User: How does this minibinder sit on its target, L-dopachrome isomerase from Psoroptidia?

Starting design: GEEERRAIFLRQYNKLSGLIDEFNKNPSPEIAQKMVDKVIKMYNSFKPLKLSAEQIHMQFMLFSRARKAMKKNPLVTSEKQLEKVEEMALGLV

Target: MPTLIIRTNLPSSKVDANFTKDMVKIVAQALKKPESYVVVMIHSDANLSWGADDQPAAICTLSSIGKISRDENKKSSALIQKAIEAKLGISTSRQYLVFEDLKKENVGYQAITFDDLI

Folding the sequences together gives this model.
């Protein structure tokens, strides 16, 4: 179920058509999970300021059932933020990545929860 | 090749499926531990093989079947065993 949501002031024309598919692979690598349950979404054209300026920036959230911890987050932040920089040109110094460790009972799928599926 | 990887997956799938069926017919601590060991082995063995989405789903459902069978038989399974199988299953989703 891992999800990555990227919110950025970059115009949509700067986002390659394969960007989200490429980021699915990066998220899977970071979390050491298969790609098939990973979902990536990007909201471009956001009204976003970083401090006093409107230069390229991003606010991101990574959610997962497990694989979210102090040491794992350091590695995931490095992989994901460097990939965003390489693919979108947004400096890693102008990105926040927020981590959410979700419980299986708090994620719905197939009209039930992962607590029911396991 | 891909045919070889699929054959290896199906063989391991069928071995664990068979252990679950045997456990449901005759629950025992020995079979429960064999199921746990097989879950761990499958989880670790197939990560590098880049299983298809269908195979990942099959593996998840198979691990769920194993856990549910063990949960129904608390006299022959431990909480540590249930937690380990759950951990492996959740690592797939």
């Amino acid at each position: 179920m891992p999800t990555l949501i990227i919110r950025t002031n970059l115009p949509s024309s700067k986002v390659d058509a394969n960007f989200t598919k490429d980021m699915v692979k990066i998220v899977a690598q970071a979390l050491k999970k298969p790609e098939s349950y990973v979902v990536v979404m990007i909201h471009s054209d956001a009204n976003l300021s970083w401090g006093a300026d409107d230069q390229p920036a991003a606010i991101c959230t990574l959610s997962s059932i497990g694989k979210i911890s102090r040491d794992e987050n350091k590695k995931s932040s490095a992989l994901i933020q460097k990939a965003i920089e390489a693919k979108l040109g947004i400096s890693t110094s102008r990105q926040y990545l927020v981590f959410e460790d979700l419980k299986k009972e708090n994620v719905g799928y197939q009209a039930i929860t992962f607590d029911d599926l396991i | 090749g891909e045919e070889e990887r699929r054959a290896i997956f199906l063989r391991q799938y069928n071995k664990l499926s068979g252990l679950i069926d045997e456990f449901n017919k005759n629950p025992s601590p020995e079979i429960a531990q064999k199921m746990v060991d097989k879950v761990i082995k499958m989880y670790n063995s197939f990560k590098p093989l880049k299983l298809s989405a269908e195979q990942i789903h099959m593996q998840f459902m198979l691990f769920s079947r194993a856990r549910k069978a063990m949960k129904k038989n608390p006299l022959v399974t431990s909480e540590k065993q249930l937690e380990k199988v759950e951990e492996m299953a959740l690592g797939l989703v």

Reply: Mainly through its third and fourth helices and its tail, which cover target Pro34, Tyr37, Ile65 and the stretch from Phe114 to Ile118. All structures and effects on binding here are computed, not measured. Each swap alters the template, meaning the best binder so far, and the contact partners I name are always target residues.

User: Evaluate the effect of p.Ser64Gly on affinity.

Reply: Ser64 hydrogen-bonds to the Leu117 backbone and touches Ile118. Predicted affinity increases, making this the template. Gly64 only grazes both, but binder Phe60 gains Phe114 and Ile118, and binder Met61 gains Leu117. Losing the side chain may let these neighbours settle closer.

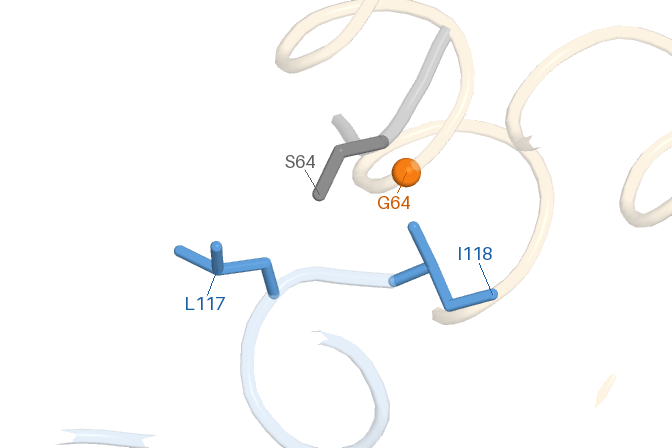
p.Ser64Gly beside target Leu117 and Ile118, with the old side chain gray, the new orange and target residues blue. In every panel, a dashed line is a polar contact in that particular model; some don't hold up in repeat predictions, and the text doesn't count them.

User: I can only afford improvements. Does p.Phe46Trp with p.Ile56Leu and p.Leu90Arg qualify?

Reply: Phe46 touches Lys33 and Pro34; Ile56, Pro34 and Tyr37; Leu90, Ile65, Lys104 and Ile118. It doesn't; predicted binding falls sharply. Leu56 loses Tyr37 and Arg90 loses Lys104, possibly through charge repulsion, though no swap is isolated.

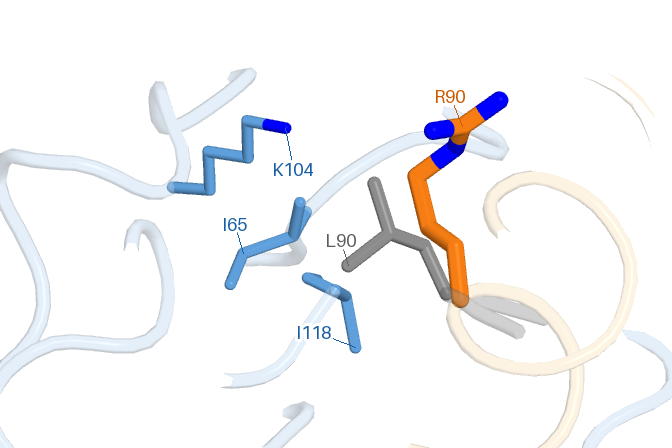
p.Leu90Arg beside target Ile65, Lys104 and Ile118.

User: p.Tyr43Arg plus p.Lys68Arg: good idea or bad?

Reply: Tyr43 grazes Lys32 and Lys67; Lys68 hydrogen-bonds to the Asp116 backbone and touches Ile118. Bad idea; modelled binding drops. Arg68 bonds to the Leu117 backbone instead, and Arg43 has no lasting contact, perhaps repelled by the target's lysines.

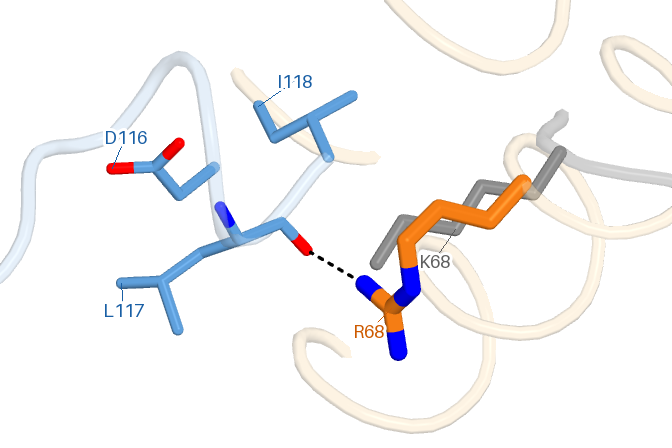
p.Lys68Arg beside target Asp116, Leu117 and Ile118.

User: Assess whether p.Ala53Leu with p.Phe60Asp damages binding.

Reply: Ala53 skims Ser36; Phe60 rests against Phe114, Leu117 and Ile118. It does; predicted binding suffers badly, and no reliable placement emerges. Burying a charge in that hydrophobic patch is probably costly, though Leu53 may contribute.

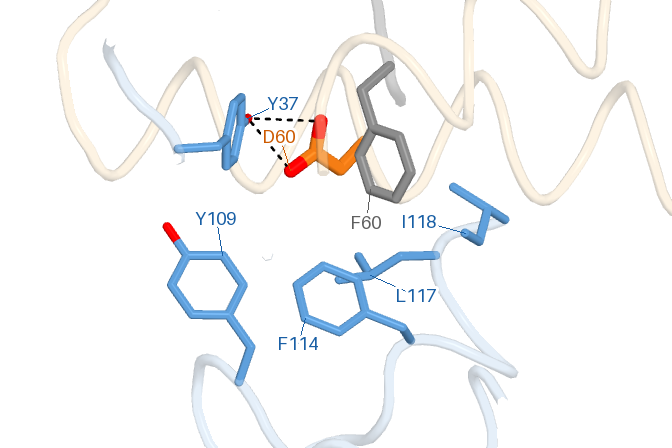
p.Phe60Asp with target Phe114, Leu117 and Ile118.

User: Does p.Val93Ile improve or worsen binding?

Reply: Val93 touches Tyr37 and Phe114, and its backbone hydrogen-bonds to Met1 and Lys33. Neither; the prediction looks neutral, so the template stays. Ile93 keeps all but the Lys33 bond, suggesting either branched side chain fits.

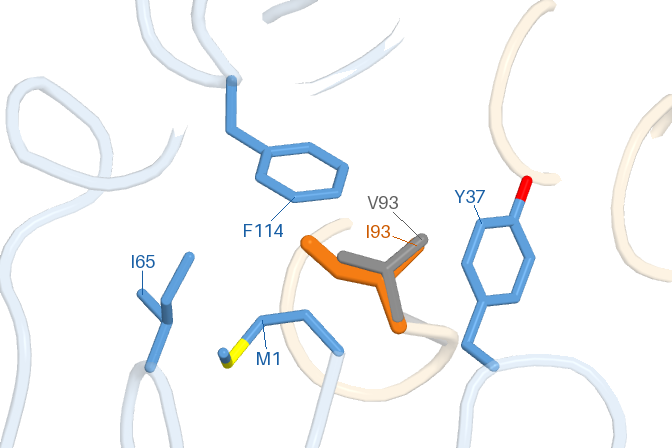
p.Val93Ile among target Met1, Tyr37, Ile65 and Phe114.

User: Determine whether p.Ile56Ser retains, exceeds or falls short of the template's binding.

Reply: Ile56 lies against Pro34 and Tyr37. The variant is predicted to fall short. Ser56 keeps only Pro34, probably being too small and polar to cover the tyrosine ring.

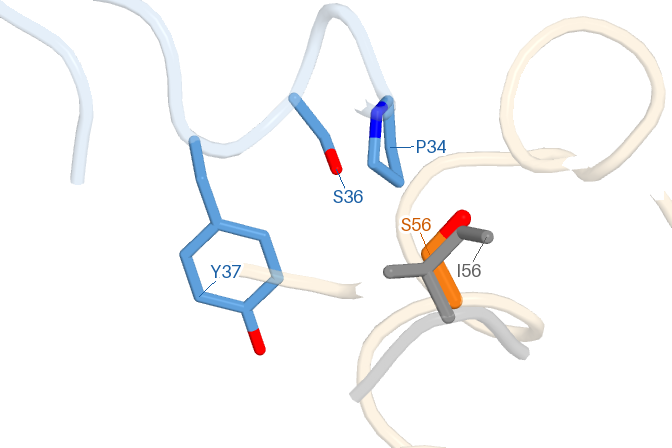
p.Ile56Ser beside target Pro34, Ser36 and Tyr37.

User: Evaluate p.Phe46Tyr together with p.Val93Ile.

Reply: Phe46 touches Lys33 and Pro34; Val93, Tyr37 and Phe114. Computed affinity increases, and both swaps enter the template. Tyr46 keeps only Pro34, while Ile93 holds both rings. Since Ile93 alone looks neutral, Tyr46 or the pairing probably helps, but the contacts don't show why.

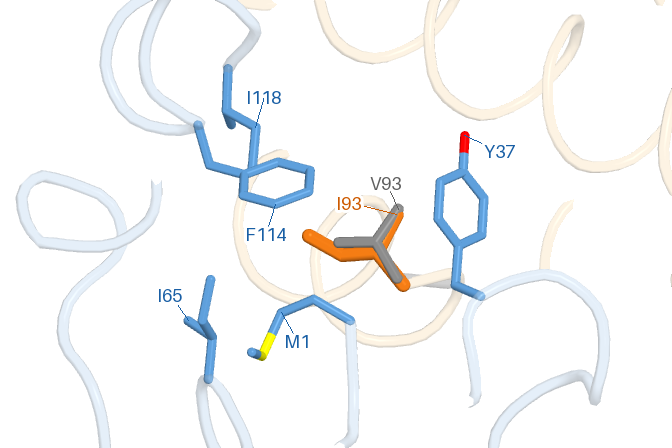
p.Val93Ile among target Met1, Tyr37, Ile65, Phe114 and Ile118.

User: Does p.Tyr46Trp with p.Phe63Asn and p.Arg67Tyr qualify for my budget?

Reply: Tyr46 touches Pro34, Phe63 has no regular partner, and Arg67 hydrogen-bonds to the Ile118 backbone near Lys104. It qualifies; predicted binding goes up, giving a new template. Trp46 spans Lys33 and Pro34, Asn63 grazes Ile118, and Tyr67 leans on Ile118. Broader packing and less charge repulsion may both help, but the credit can't be divided.

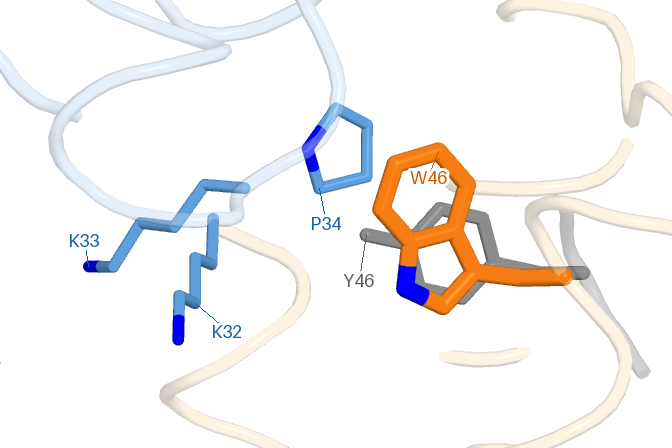
p.Tyr46Trp beside target Lys32, Lys33 and Pro34.

User: p.Glu86Trp, p.Leu90Gln and p.Gly91Tyr: good idea or bad?

Reply: Glu86 forms a salt bridge with Lys104, Leu90 touches Ile65, and Gly91 skims Lys32 through Pro34. Bad idea; modelled binding plunges. Trp86 reaches Ile65, Lys104 and Ile118, and Tyr91 reaches Lys67, apparently not making up for the lost bridge and Gln90's loss of Ile65.

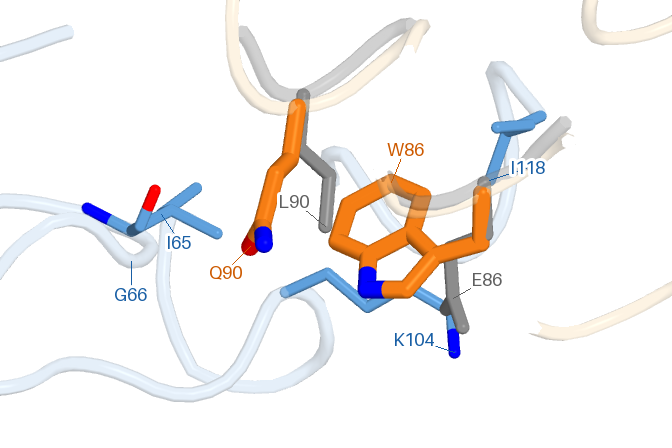
p.Leu90Gln and p.Glu86Trp near target Ile65, Lys104 and Ile118.

User: Assess whether p.Tyr43Gln, p.His57Leu and p.Leu90Met together damage binding.

Reply: Tyr43 grazes Lys32 and Lys67, His57 hydrogen-bonds to Tyr37, and Leu90 touches Ile65. They do, severely, in the prediction. Met90 adds Lys104 and Ile118, but Gln43 disengages, Leu57 cannot make the bond, and binder Met61, Tyr67 and Lys68 lose contacts. The third helix may be less well seated.

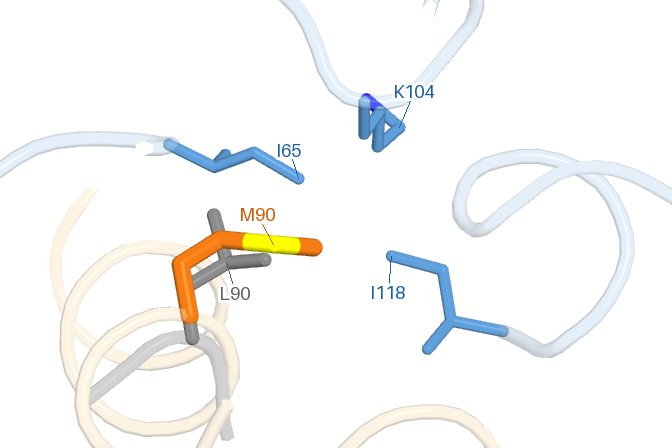
p.Leu90Met beside target Ile65, Lys104 and Ile118.

User: Can you tell me whether p.Lys68His improves or worsens binding?

Reply: Lys68 bonds to the Asp116 backbone and now touches Leu117. Neither; computed binding is similar, and the template stays. His68 keeps the bond and trades Leu117 for Ile118, seemingly an even exchange.

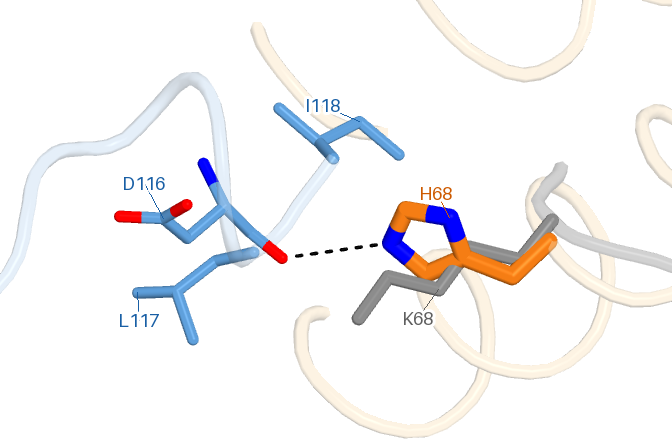
p.Lys68His beside target Asp116, Leu117 and Ile118.

User: Does p.Tyr43Met match, exceed or fall short of the template?

Reply: Tyr43 only brushes Lys32 and Lys67. Predicted binding falls short. Met43 has no persistent contact, though losing so light a touch hardly explains the decline.

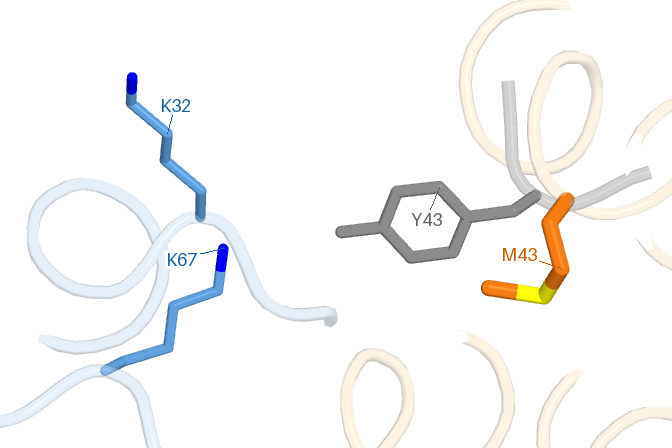
p.Tyr43Met near target Lys32 and Lys67.

User: Evaluate the effect of p.Ala53Val.

Reply: Ala53 just reaches Ser36. Expected affinity decreases. Val53 and binder Ile56 both now press on Ser36, so the added bulk may crowd a polar spot.

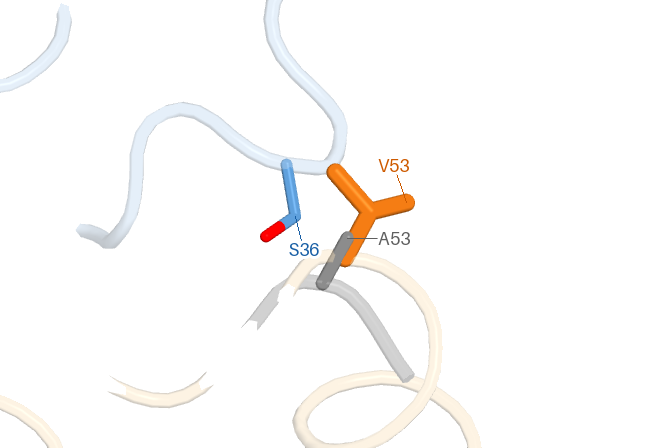
p.Ala53Val beside target Ser36.

User: Is p.Ile56Met with p.Phe60Met and p.Lys68Ala worth my budget?

Reply: Ile56 covers Pro34 and Tyr37; Phe60, Phe114, Leu117 and Ile118; Lys68, Asp116 and Leu117. It isn't; predicted binding goes far down. Met56 trades Tyr37 for Ser36, Met60 loses Phe114, and Ala68 loses both partners. Hydrophobicity without matching shape may be insufficient, though the missing hydrogen bond could also matter.

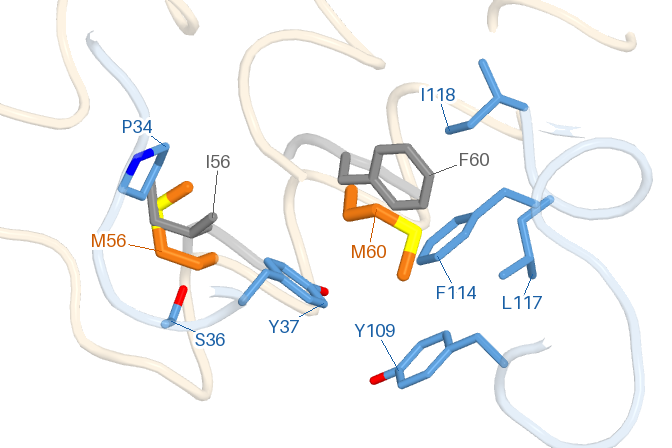
p.Phe60Met and p.Ile56Met near target Pro34, Tyr37, Phe114 and Leu117.

User: p.Leu92Arg plus p.Ile93Val: good idea or bad?

Reply: Leu92 skims Pro34 and Tyr37; Ile93 holds Met1, Tyr37 and Phe114. Bad idea; modelled binding drops steeply, with no trustworthy docking arrangement. Valine serves in earlier templates, so suspicion falls on the charged Arg92.

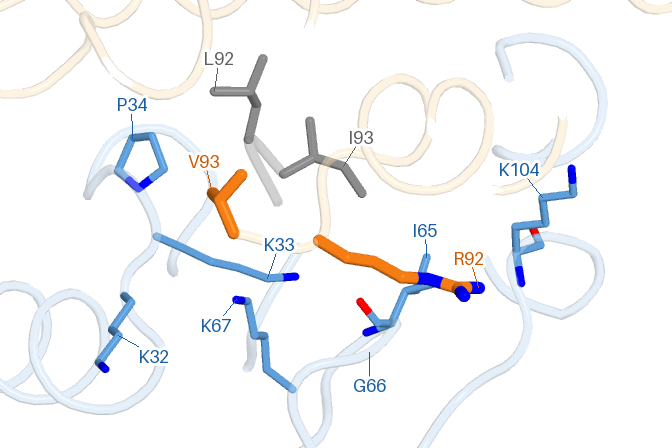
p.Ile93Val and p.Leu92Arg overlaid on the template's pose, near target Lys32, Lys33, Ile65 and Lys67.

User: Assess whether p.Ala53His with p.Ile56Arg damages binding.

Reply: Ala53 sits by Ser36, and Ile56 against Pro34 and Tyr37. It does; predicted binding suffers greatly, and the binder's placement becomes uncertain. Crowding by His53, or Arg56's charge on a nonpolar surface, could be responsible.

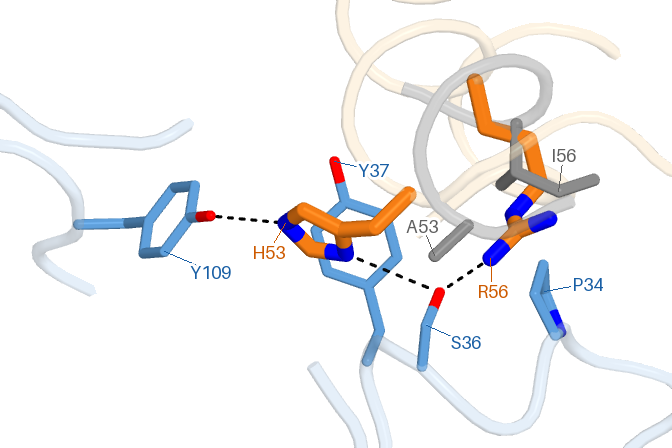
p.Ile56Arg and p.Ala53His with target Pro34, Ser36, Tyr37 and Tyr109.

User: Does p.His57Glu with p.Gly64Ser improve or worsen binding?

Reply: His57 hydrogen-bonds to Tyr37; Gly64 grazes Leu117 and Ile118. Neither; the prediction looks neutral, and the template stays. Glu57 loses that bond, while Ser64 regains one to the Leu117 backbone. The effects may offset, or glycine's earlier advantage may depend on its surroundings.

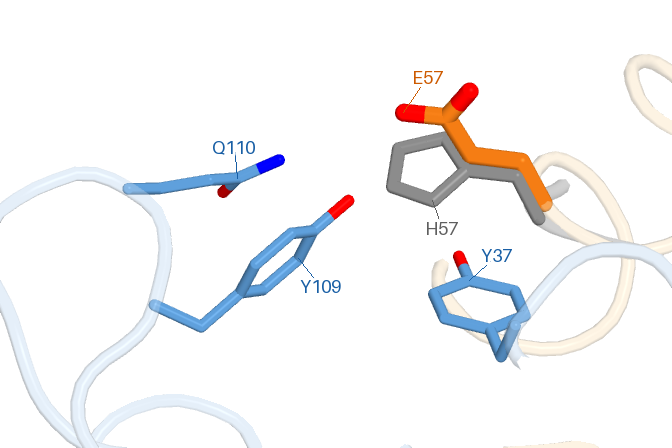
p.His57Glu beside target Tyr37, Tyr109 and Gln110.

User: Which design comes out best?

Reply: The one carrying p.Phe46Trp, p.Phe63Asn, p.Ser64Gly, p.Arg67Tyr and p.Val93Ile. It is predicted to bind far better than the start, with a confidently modelled interface.

Its sequence: GEEERRAIFLRQYNKLSGLIDEFNKNPSPEIAQKMVDKVIKMYNSWKPLKLSAEQIHMQFMLNGRAYKAMKKNPLVTSEKQLEKVEEMALGLI

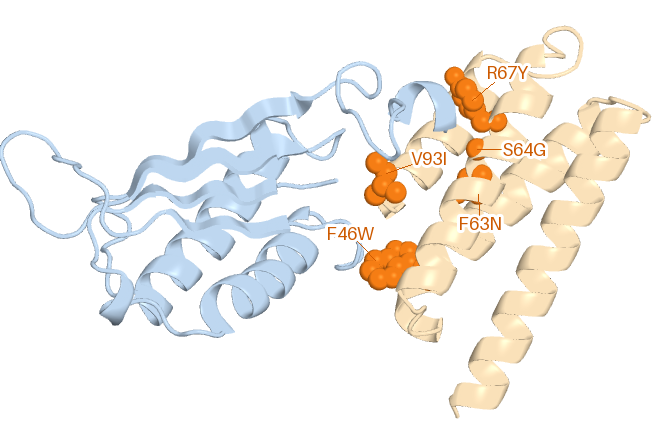
The final complex, target pale blue and binder pale orange, with side chains that differ from the start as orange spheres.

User: What does this target want from a binder?

Reply: The predictions favor well-fitted hydrophobic side chains: aromatic Phe60 on target Phe114, Leu117 and Ile118; branched Ile56 on target Pro34 and Tyr37; Leu90 on target Ile65; and Ile93 or Val93 on target Tyr37 and Phe114. Around these, the best design keeps Glu86's salt bridge to target Lys104 and a hydrogen bond from position 68 to the target's Asp116 backbone, which lysine or histidine can supply.

On the binder, they also favor Tyr43, small residues at 53 and 64, and Trp46, Asn63 and Tyr67 as a set. They argue against enlarging Ala53 or shrinking Ile56 to serine and, from combined swaps only, against charges at 56, 60, 90 and 92. Extra contacts alone do not ensure better predicted binding.